# Designing a nanobody against the serine-protein kinase RsbW

The target is the serine-protein kinase RsbW from a Chlamydiota bacterium.

Target sequence: MTSSTRSFPTDLSILPHILSWVRKQVEDTPLDFSDKMRIELALEEAVVNMIQHGTAKKFTLICRHKPNREIEFELSDQGDSFNPLTHPERQNKDLPIEEIEVGGVGLPLMKKCMDALFYRREGEKNILTMVKNI

Starting nanobody, numbered sequentially along the chain: QVQLQESGGGLVQAGGSLRLSCAASGSVSGSKGAGWYRQAPGKEREQVAGIFSPDSKEYADSVKGRFTISRDNDTVYLQMNSLKPEDTAVYYCAALVLIRGGGFDIFEYWGQGTQVTVSS

Folding the sequences together gives this model.
């Protein structure tokens, strides 16, 4: 098992740098490109949702790679309690797909991209765990 | 219903260039990511390149520095430079498309392929 950790400010302007870090974590896995894209899409949705709806000024991503089993991403912050898995889905159903903004789909999109999603509140931390089977 | 159509294949001499295009019918503006794959006769299909966003691209080691994937609205491109005989294959595009239907869903769609032949 290998593990990588990076902290970022909660700032949409650095989203490309955040996603570049995520891509680097999956680059050497045996996942096909479609699954790597799904991971990146799920992480983008989760991070944008946290930045737009959370109160933290920084957050931490941890990637844990368990060879031949799974890759896991953990998104944590010390903002106010916010469970993205129980937050009501934004109602973008009436919008054309091209007008749906990143972060506007939420849990349904993350569930289609990942194999498991978990949320916990640990002390003053929000922790979202996202798992993709290998 | 989304259908993908590749174009731009053909015969080219080694060292030459080709540009593949992948156009879609239907609503592709919800495309979340796209890629190019290739398959030579008698071999397994392999990933060539993928694009999630302008800043999120991935390439097979065998094509790095020679191929560039890009996307312009509803069309995905693969610019292939410094072609080698080993690049001879049928090239397929694939896309992850967000579909509105009772809820949001993501599907992977494939084109029928375009032949690229690189002569020595």
């Amino acid at each position: 098992m290998t593990s990588s950790t990076r902290s970022f400010p909660t700032d949409l302007s650095i989203l490309p740098h955040i996603l570049s870090w995520v891509r680097k974590q999956v680059e050497d896995t045996p996942l096909d490109f479609s699954d790597k894209m799904r991971i990146e899409l799920a992480l983008e949705e989760a991070v944008v949702n946290m930045i737009q709806h959370g109160t933290a000024k920084k957050f931490t991503l941890i990637c844990r790679h368990k060879p031949n089993r799974e890759i896991e991403f953990e998104l944590s912050d010390q903002g106010d309690s916010f469970n993205p898995l129980t937050h009501p889905e934004r109602q973008n159903k009436d919008l054309p797909i091209e007008e749906i903004e990143v972060g506007g789909v939420g849990l349904p999109l993350m569930k289609k991209c990942m194999d498991a999603l978990f949320y916990r509140r640990e002390g003053e931390k929000n922790i979202l765990t996202m798992v993709k089977n290998i | 219903q989304v259908q993908l159509q590749e174009s731009g294949g053909g015969l080219v001499q080694a060292g030459g260039s080709l540009r593949l295009s992948c156009a879609a019918s239907g609503s592709v503006s919800g495309s979340k990511g796209a890629g190019w794959y290739r398959q030579a006769p008698g071999k397994e299909r392999e990933q060539v390149a993928g694009i999630f966003s302008p800043d999120s691209k991935e390439y097979a080691d065998s094509v790095k520095g020679r191929f560039t994937i890009s996307r312009d609205n509803d069309t995905v491109y693969l610019q292939m430079n410094s072609l080698k005989p080993e690049d001879t294959a049928v090239y397929y595009c694939a896309a992850l498309v967000l579909i509105r239907g009772g809820g949001f869903d993501i599907f992977e769609y494939w084109g029928q392929g375009t032949q690229v032949t690189v002569s020595s």

All structures and binding outcomes below are computational predictions, not measurements.

## Variant 1: F52I+L98N

In the starting design, our first template, F52 in CDR2 rests against the target's E40, and L98 in CDR3 against the target's I97.

The variant ranks worse and is set aside. It yields no reliable bound structure, so there are no new contacts to inspect. Losing an aromatic ring and making a hydrophobic contact polar could each be costly.

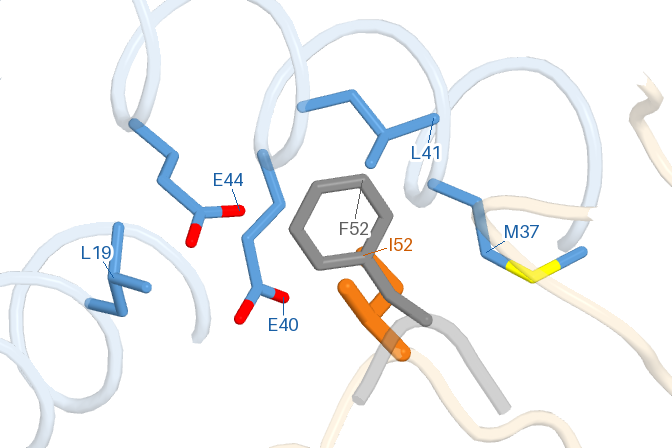
F52I near target L19, M37, E40, L41 and E44, with the old side chain gray, the new one orange and the target's residues blue. These views use one predicted model apiece and draw its polar contacts as dashes; only those that persist from model to model count as bonds in the text.

## Variant 2: P54D

P54 sits in CDR2 and has no lasting contact with the target.

This variant comes out far ahead in the prediction and becomes the template. D54 makes no consistent contact either, and the binder's E108 loses its hydrogen bond to target S34, so the contacts do not explain the gain. Removing proline's backbone constraint or adding a negative charge may suit the loop.

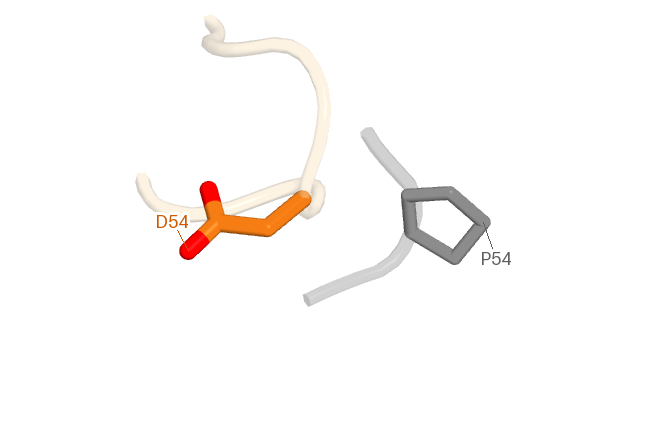
P54D, with no target residue close enough to be drawn.

## Variant 3: A34Y+G50V+F104W

A34 in CDR1 grazes target M37, and G50 in CDR2 grazes target F33. F104 in CDR3 lies against target N92, K93, I100 and V105.

The combination is predicted to be severely damaging and is dropped. No dependable binding arrangement emerges. Every substitution adds bulk, so crowding is plausible, though we cannot say where.

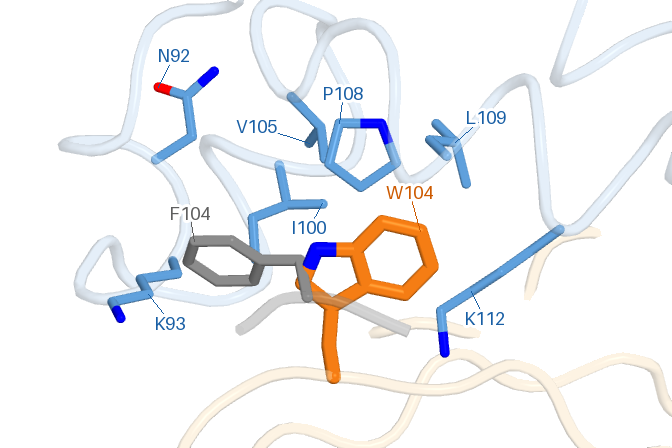
F104W among target N92, K93, I100, V105 and L109.

## Variant 4: S56F+F104V

S56 in CDR2 hydrogen-bonds to target R23, while the binder's F104 covers target N92, K93, I100 and V105.

The modelled interface improves, and both substitutions enter the template. F56 now lies against R23, and V104 keeps the hydrophobic partners I100 and V105. The binder's F52 also gains contact with target E40, and its E108 recovers the hydrogen bond to target S34. An aromatic face suits arginine's flat, charged end, and valine may be enough for the hydrophobic patch, but their contributions cannot be separated.

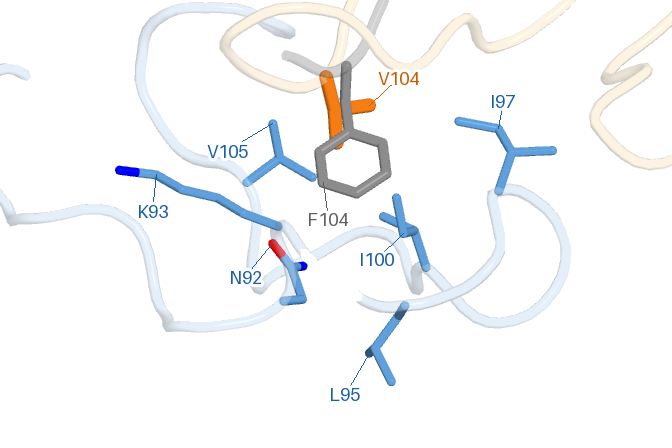
F104V beside target N92, K93, I100 and V105.

## Variant 5: G102R

G102 in CDR3 only brushes target K93.

The ranking is essentially unchanged, and the template stays. R102 finds no stable partner, although the binder's V104 gains contact with target L109. The arginine probably remains exposed to solvent, where it neither helps nor hinders much.

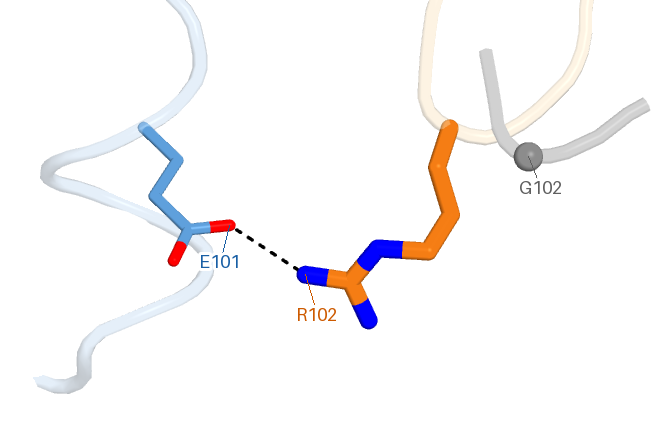
G102R near target E101, with the old binder laid onto the new pose.

## Variant 6: I51R+R100N+I106Y

I51 in CDR2 lightly touches target M37. In CDR3, R100 hydrogen-bonds to the backbone of target L95, and I106 sits against target L109.

The variant falls far behind in the prediction and is discarded, with no trustworthy complex to examine. Arginine could disturb the packing around position 51, asparagine may be too short to reach L95, and tyrosine may be too large beside L109.

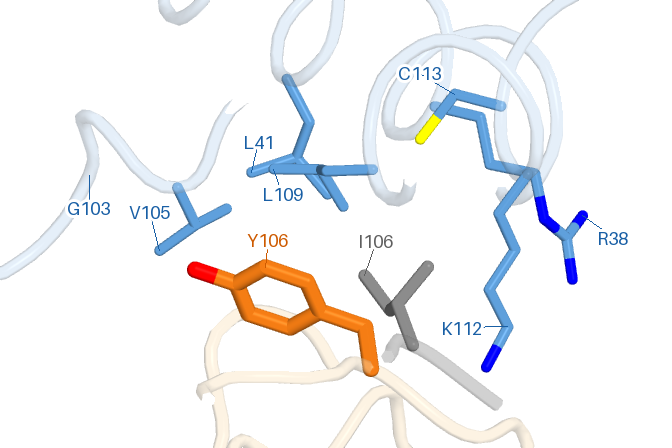
I106Y among target R38, L41, L109, K112 and C113.

## Variant 7: F52I+L96I

The binder's F52 now spans target R23, K36, M37 and E40. L96 in CDR3 nestles against target M37 and R38.

Although both positions stay hydrophobic, the pair ranks much worse and is not kept. The prediction settles on no convincing pose. Isoleucine branches next to the backbone, so it may reproduce neither the flat ring of phenylalanine nor the reach of leucine.

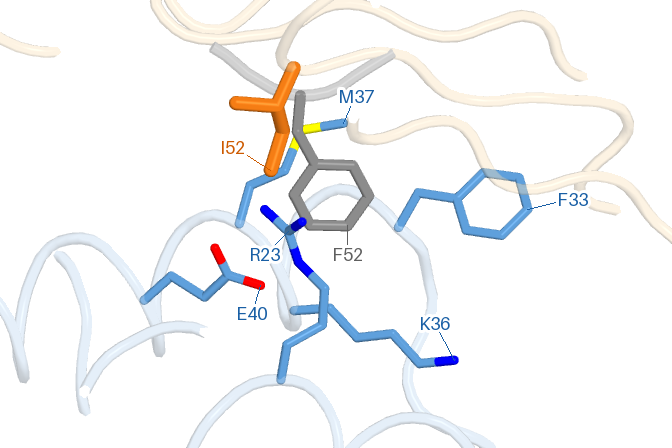
F52I near target R23, F33, K36, M37 and E40, with the variant laid onto the earlier design's pose.

## Variant 8: L96Y+L98I

Both leucines belong to CDR3: L96 contacts target M37 and R38, and L98 contacts target I97.

The prediction marks this pair as highly damaging, so the template stands. Again the bound structure is too uncertain to read. Together with variant 7, this hints that leucine's shape matters at 96, but each replacement there comes with another substitution.

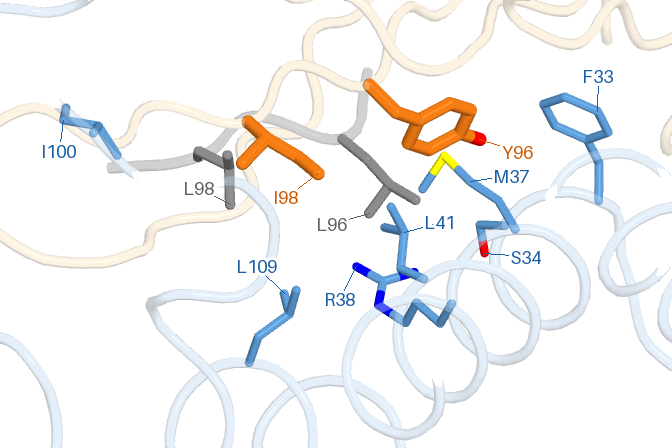
L96Y and L98I near target M37, R38, L41, I100 and L109.

## Variant 9: F52Y

This substitution adds a hydroxyl to the binder's F52 ring, which touches target R23, K36, M37 and E40.

The modelled interface deteriorates sharply, and phenylalanine stays. Y52 retains R23, M37 and E40 but exchanges K36 for target F33. Farther away, the binder's D105 stops packing against target K112. The hydroxyl may force a readjustment in this particular template, though these modest contact changes hardly account for so large a drop.

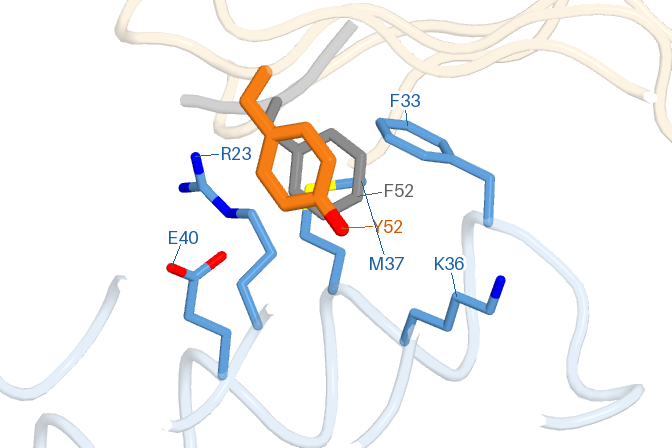
F52Y among target R23, F33, K36, M37 and E40.

## Variant 10: G33V+G102R+E108D

G33 in CDR1 skims target M37. In CDR3, G102 skims target K93, and E108 hydrogen-bonds to target S34.

The variant comes out ahead in the prediction, and all three substitutions join the template. V33 fits against target F33 and M37. D108 keeps the bond to S34 and adds a salt bridge with target R38, while R102 has no regular partner. The binder's K32 also picks up M37, and its F52 lets go of target K36 and E40.

Since G102R alone made little difference, the gain probably comes from valine covering hydrophobic surface, the shorter acid placing its charge better, or both.

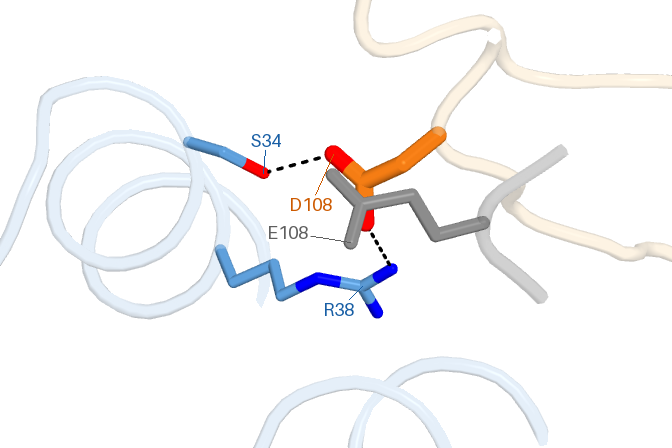
E108D beside target S34 and R38.

## Variant 11: A34L+D108E

The binder's A34 makes only glancing contact with target F33. Its D108 engages target S34 and R38.

This pair ranks worse and is left behind. L34 has no persistent contact, and E108 holds on to S34 but loses the salt bridge with R38. That supports aspartate as the better length for this site, although A34L may share the blame.

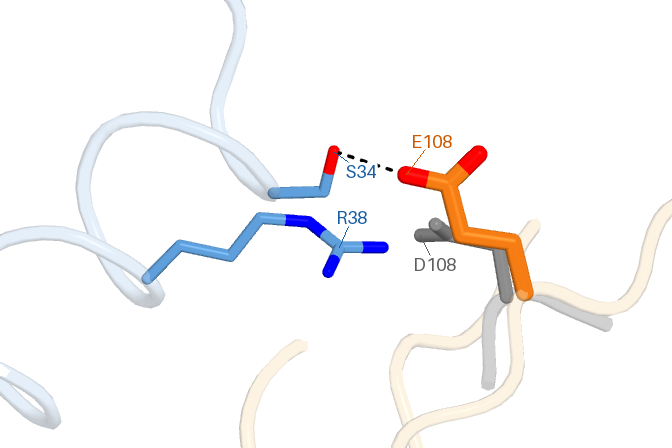
D108E beside target S34 and R38.

## Variant 12: A34I+I106L

A34 in CDR1 just reaches target F33, and I106 in CDR3 leans on target L109.

The substitutions are predicted to be tolerated, with no real gain, so neither is adopted. I34 makes no steady contact, while L106 touches target R38 and L41 as well as L109. Leucine seems to fit this site too, but a longer contact list need not bring a better ranking.

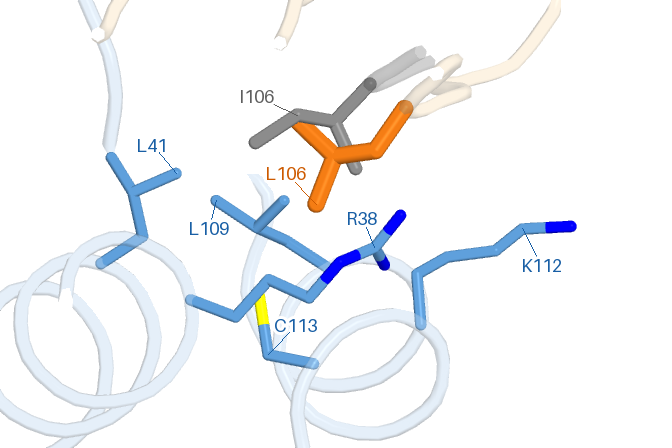
I106L among target R38, L41, L109, K112 and C113.

## Variant 13: F52G+R102K+G103D

In the current template, the binder's F52 sits on target F33 and M37. R102 and G103 in CDR3 have no regular partners.

The variant ranks far worse and is rejected. G52 scarcely reaches F33 and M37, and K102 stays free. D103 meets target G104 and P108 and hydrogen-bonds to the backbone of target V105 and G106. The binder shifts: its F56 gains target F33, but its K32 loses target M37 and L41, and its L96 loses target S34. The new bonds probably cannot make up for the lost packing, and may themselves help displace the binder.

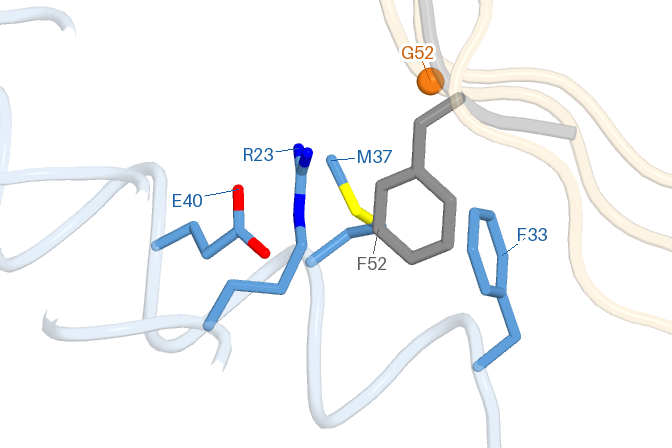
F52G near target R23, F33, M37 and E40.

## Variant 14: F56V+A94V+F107L

F56 in CDR2 lies along target R23. In CDR3, A94 grazes target F33, and F107 has no stable target contact.

The modelled interface deteriorates greatly, and the template is retained. V56 still touches R23, V94 has no steady partner, and L107 barely reaches target R38, which gains a hydrogen bond to the backbone of the binder's I106. The contacts leave the drop largely unexplained. Valine may be a poor stand-in for a ring against arginine, or the other substitutions may unsettle CDR3 from within.

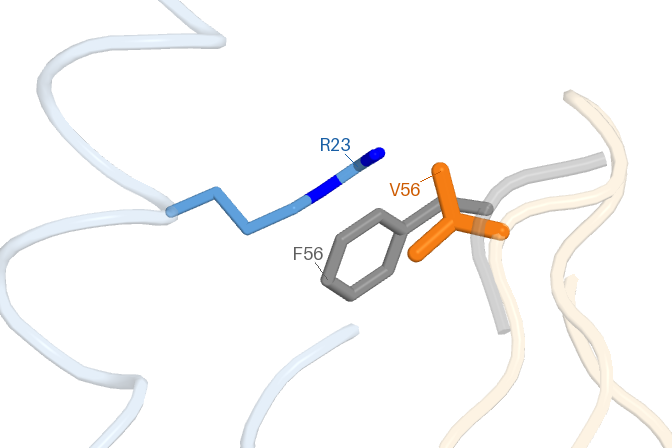
F56V beside target R23.

## Variant 15: F52G+I106V

The binder's F52 covers target F33 and M37, and its I106 contacts target L109. Both substitutions remove hydrophobic bulk.

The result lands far behind in the prediction and is not carried forward. G52 hardly touches its former partners, and V106 meets target K112 instead of L109. The binder's K32 and L96 both lose M37, and L96 also loses target S34. Packing around M37 also erodes in variant 13, which suggests that the ring at 52 supports its neighbors, though I106V may contribute here.

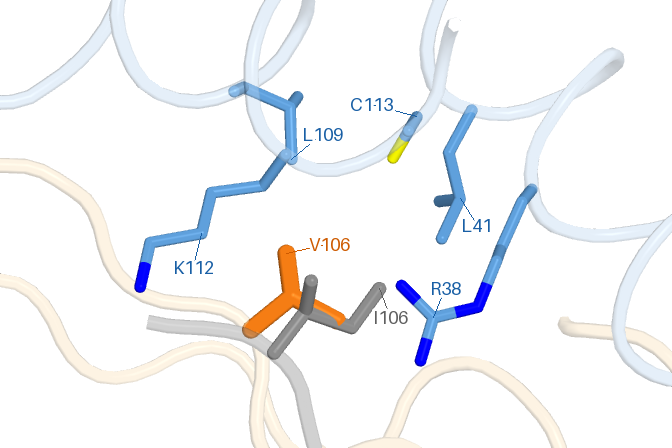
I106V among target R38, L41, L109, K112 and C113.

## Variant 16: K32W+F52I+G101V

K32 in CDR1 stretches across target M37 and L41. F52 in CDR2 contacts target F33 and M37, while G101 in CDR3 has no consistent partner.

This set is predicted to be very damaging and is dropped. Neither W32 nor V101 holds a contact, and I52 keeps only M37. The binder moves, bringing its I106 against target R38 and breaking a salt bridge that its D54 forms with target R23 in the template. Tryptophan may not fit where lysine's slender chain lies, and isoleucine probably covers too little at 52.

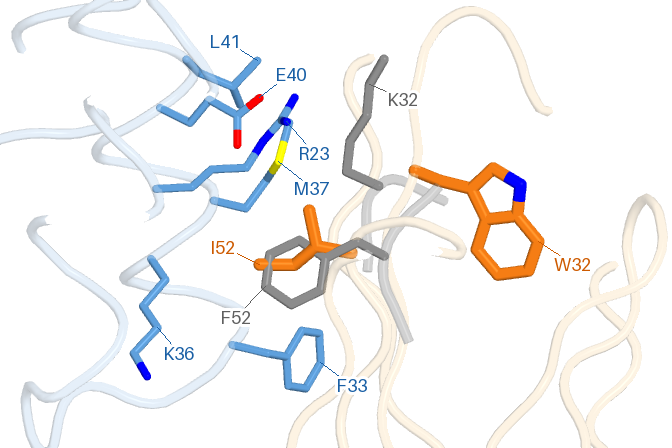
F52I and K32W near target R23, F33, M37 and L41.

## Variant 17: F52Y

The substitution from variant 9 returns in a newer template, where the binder's F52 rests on target F33 and M37.

This time it ranks about level, and the template keeps phenylalanine. Y52 preserves both contacts and adds target R23, while the binder's I106 gains target R38. The ring has moved away from target K36 and E40 since variant 9, which may leave room for the hydroxyl. A substitution's effect can depend on the rest of the design.

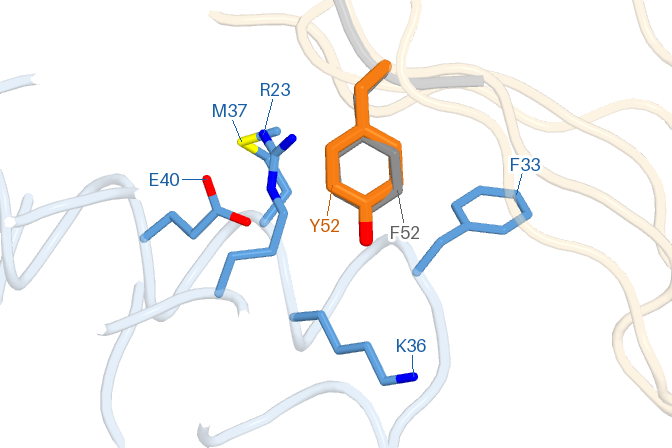
F52Y among target R23, F33, K36, M37 and E40.

## Variant 18: E58L

E58 in CDR2 lies against target K36 and forms a salt bridge with it.

The prediction shows no clear change, so the substitution is not adopted. L58 contacts target F33 instead, while the binder's F52 gains target R23 and its F56 gains target E27. The new packing may offset the lost charge pair, or the salt bridge may contribute little.

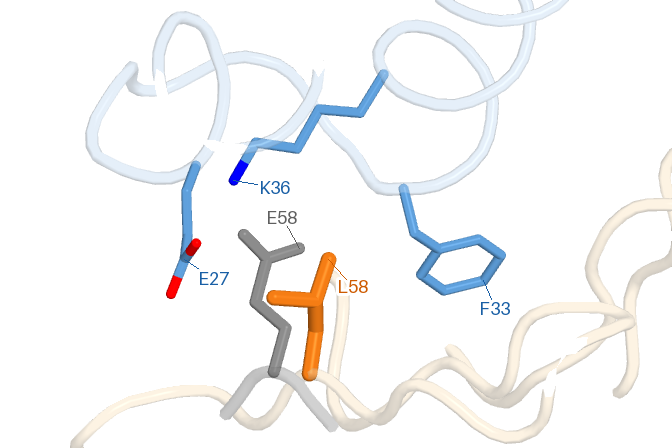
E58L near target E27, F33 and K36.

## What this target wants from a binder

The best design is variant 10, which carries G33V+P54D+S56F+G102R+F104V+E108D. It ranks far better than the starting nanobody, and its interface is predicted with confidence.

Final sequence: QVQLQESGGGLVQAGGSLRLSCAASGSVSGSKVAGWYRQAPGKEREQVAGIFSDDFKEYADSVKGRFTISRDNDTVYLQMNSLKPEDTAVYYCAALVLIRGRGVDIFDYWGQGTQVTVSS

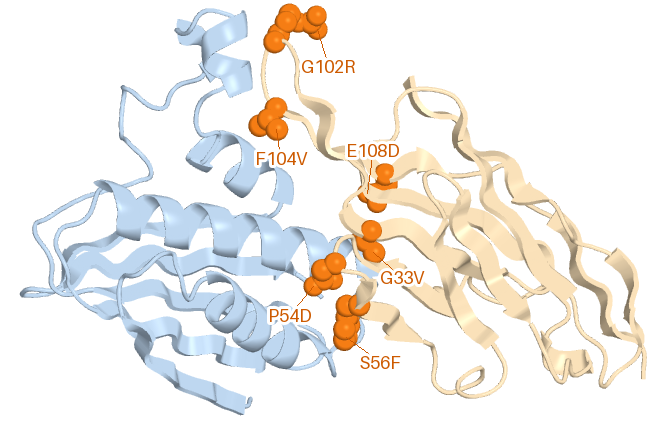
The whole final complex, with the target pale blue, the binder pale orange and the side chains that differ from the start as orange spheres.

The predictions favor close hydrophobic packing around target F33 and M37. On the binder, that means valine at 33, an aromatic ring at 52, leucine at 96 and the long chain of K32, which also reaches target L41. Phenylalanine is the safer ring at 52, since tyrosine is tolerated in only one of two templates. The binder's framework residues Y37 and Q47 border this patch, packing and hydrogen-bonding at target D32 and F33.

A second hydrophobic patch, target V105 and L109, takes aliphatic side chains from CDR3: L98, V104 and I106, with leucine apparently acceptable at 106.

Around these patches, the predictions favor acids facing the target's basic residues. The binder's D54 pairs with target R23, which F56 also covers, and D105 pairs with target K112. D108 engages target S34 and R38, whereas glutamate there misses the salt bridge. The pairing of the binder's E58 with target K36 appears replaceable, and position 102 accepts glycine or arginine.

The predictions argue most consistently against losing the ring at 52. They also disfavor variants with bulky aromatics at binder positions 32, 34, 96 or 106, tryptophan at 104, or valine at 56. These warnings all come from combined substitutions, so they point to risky positions without proving any single cause.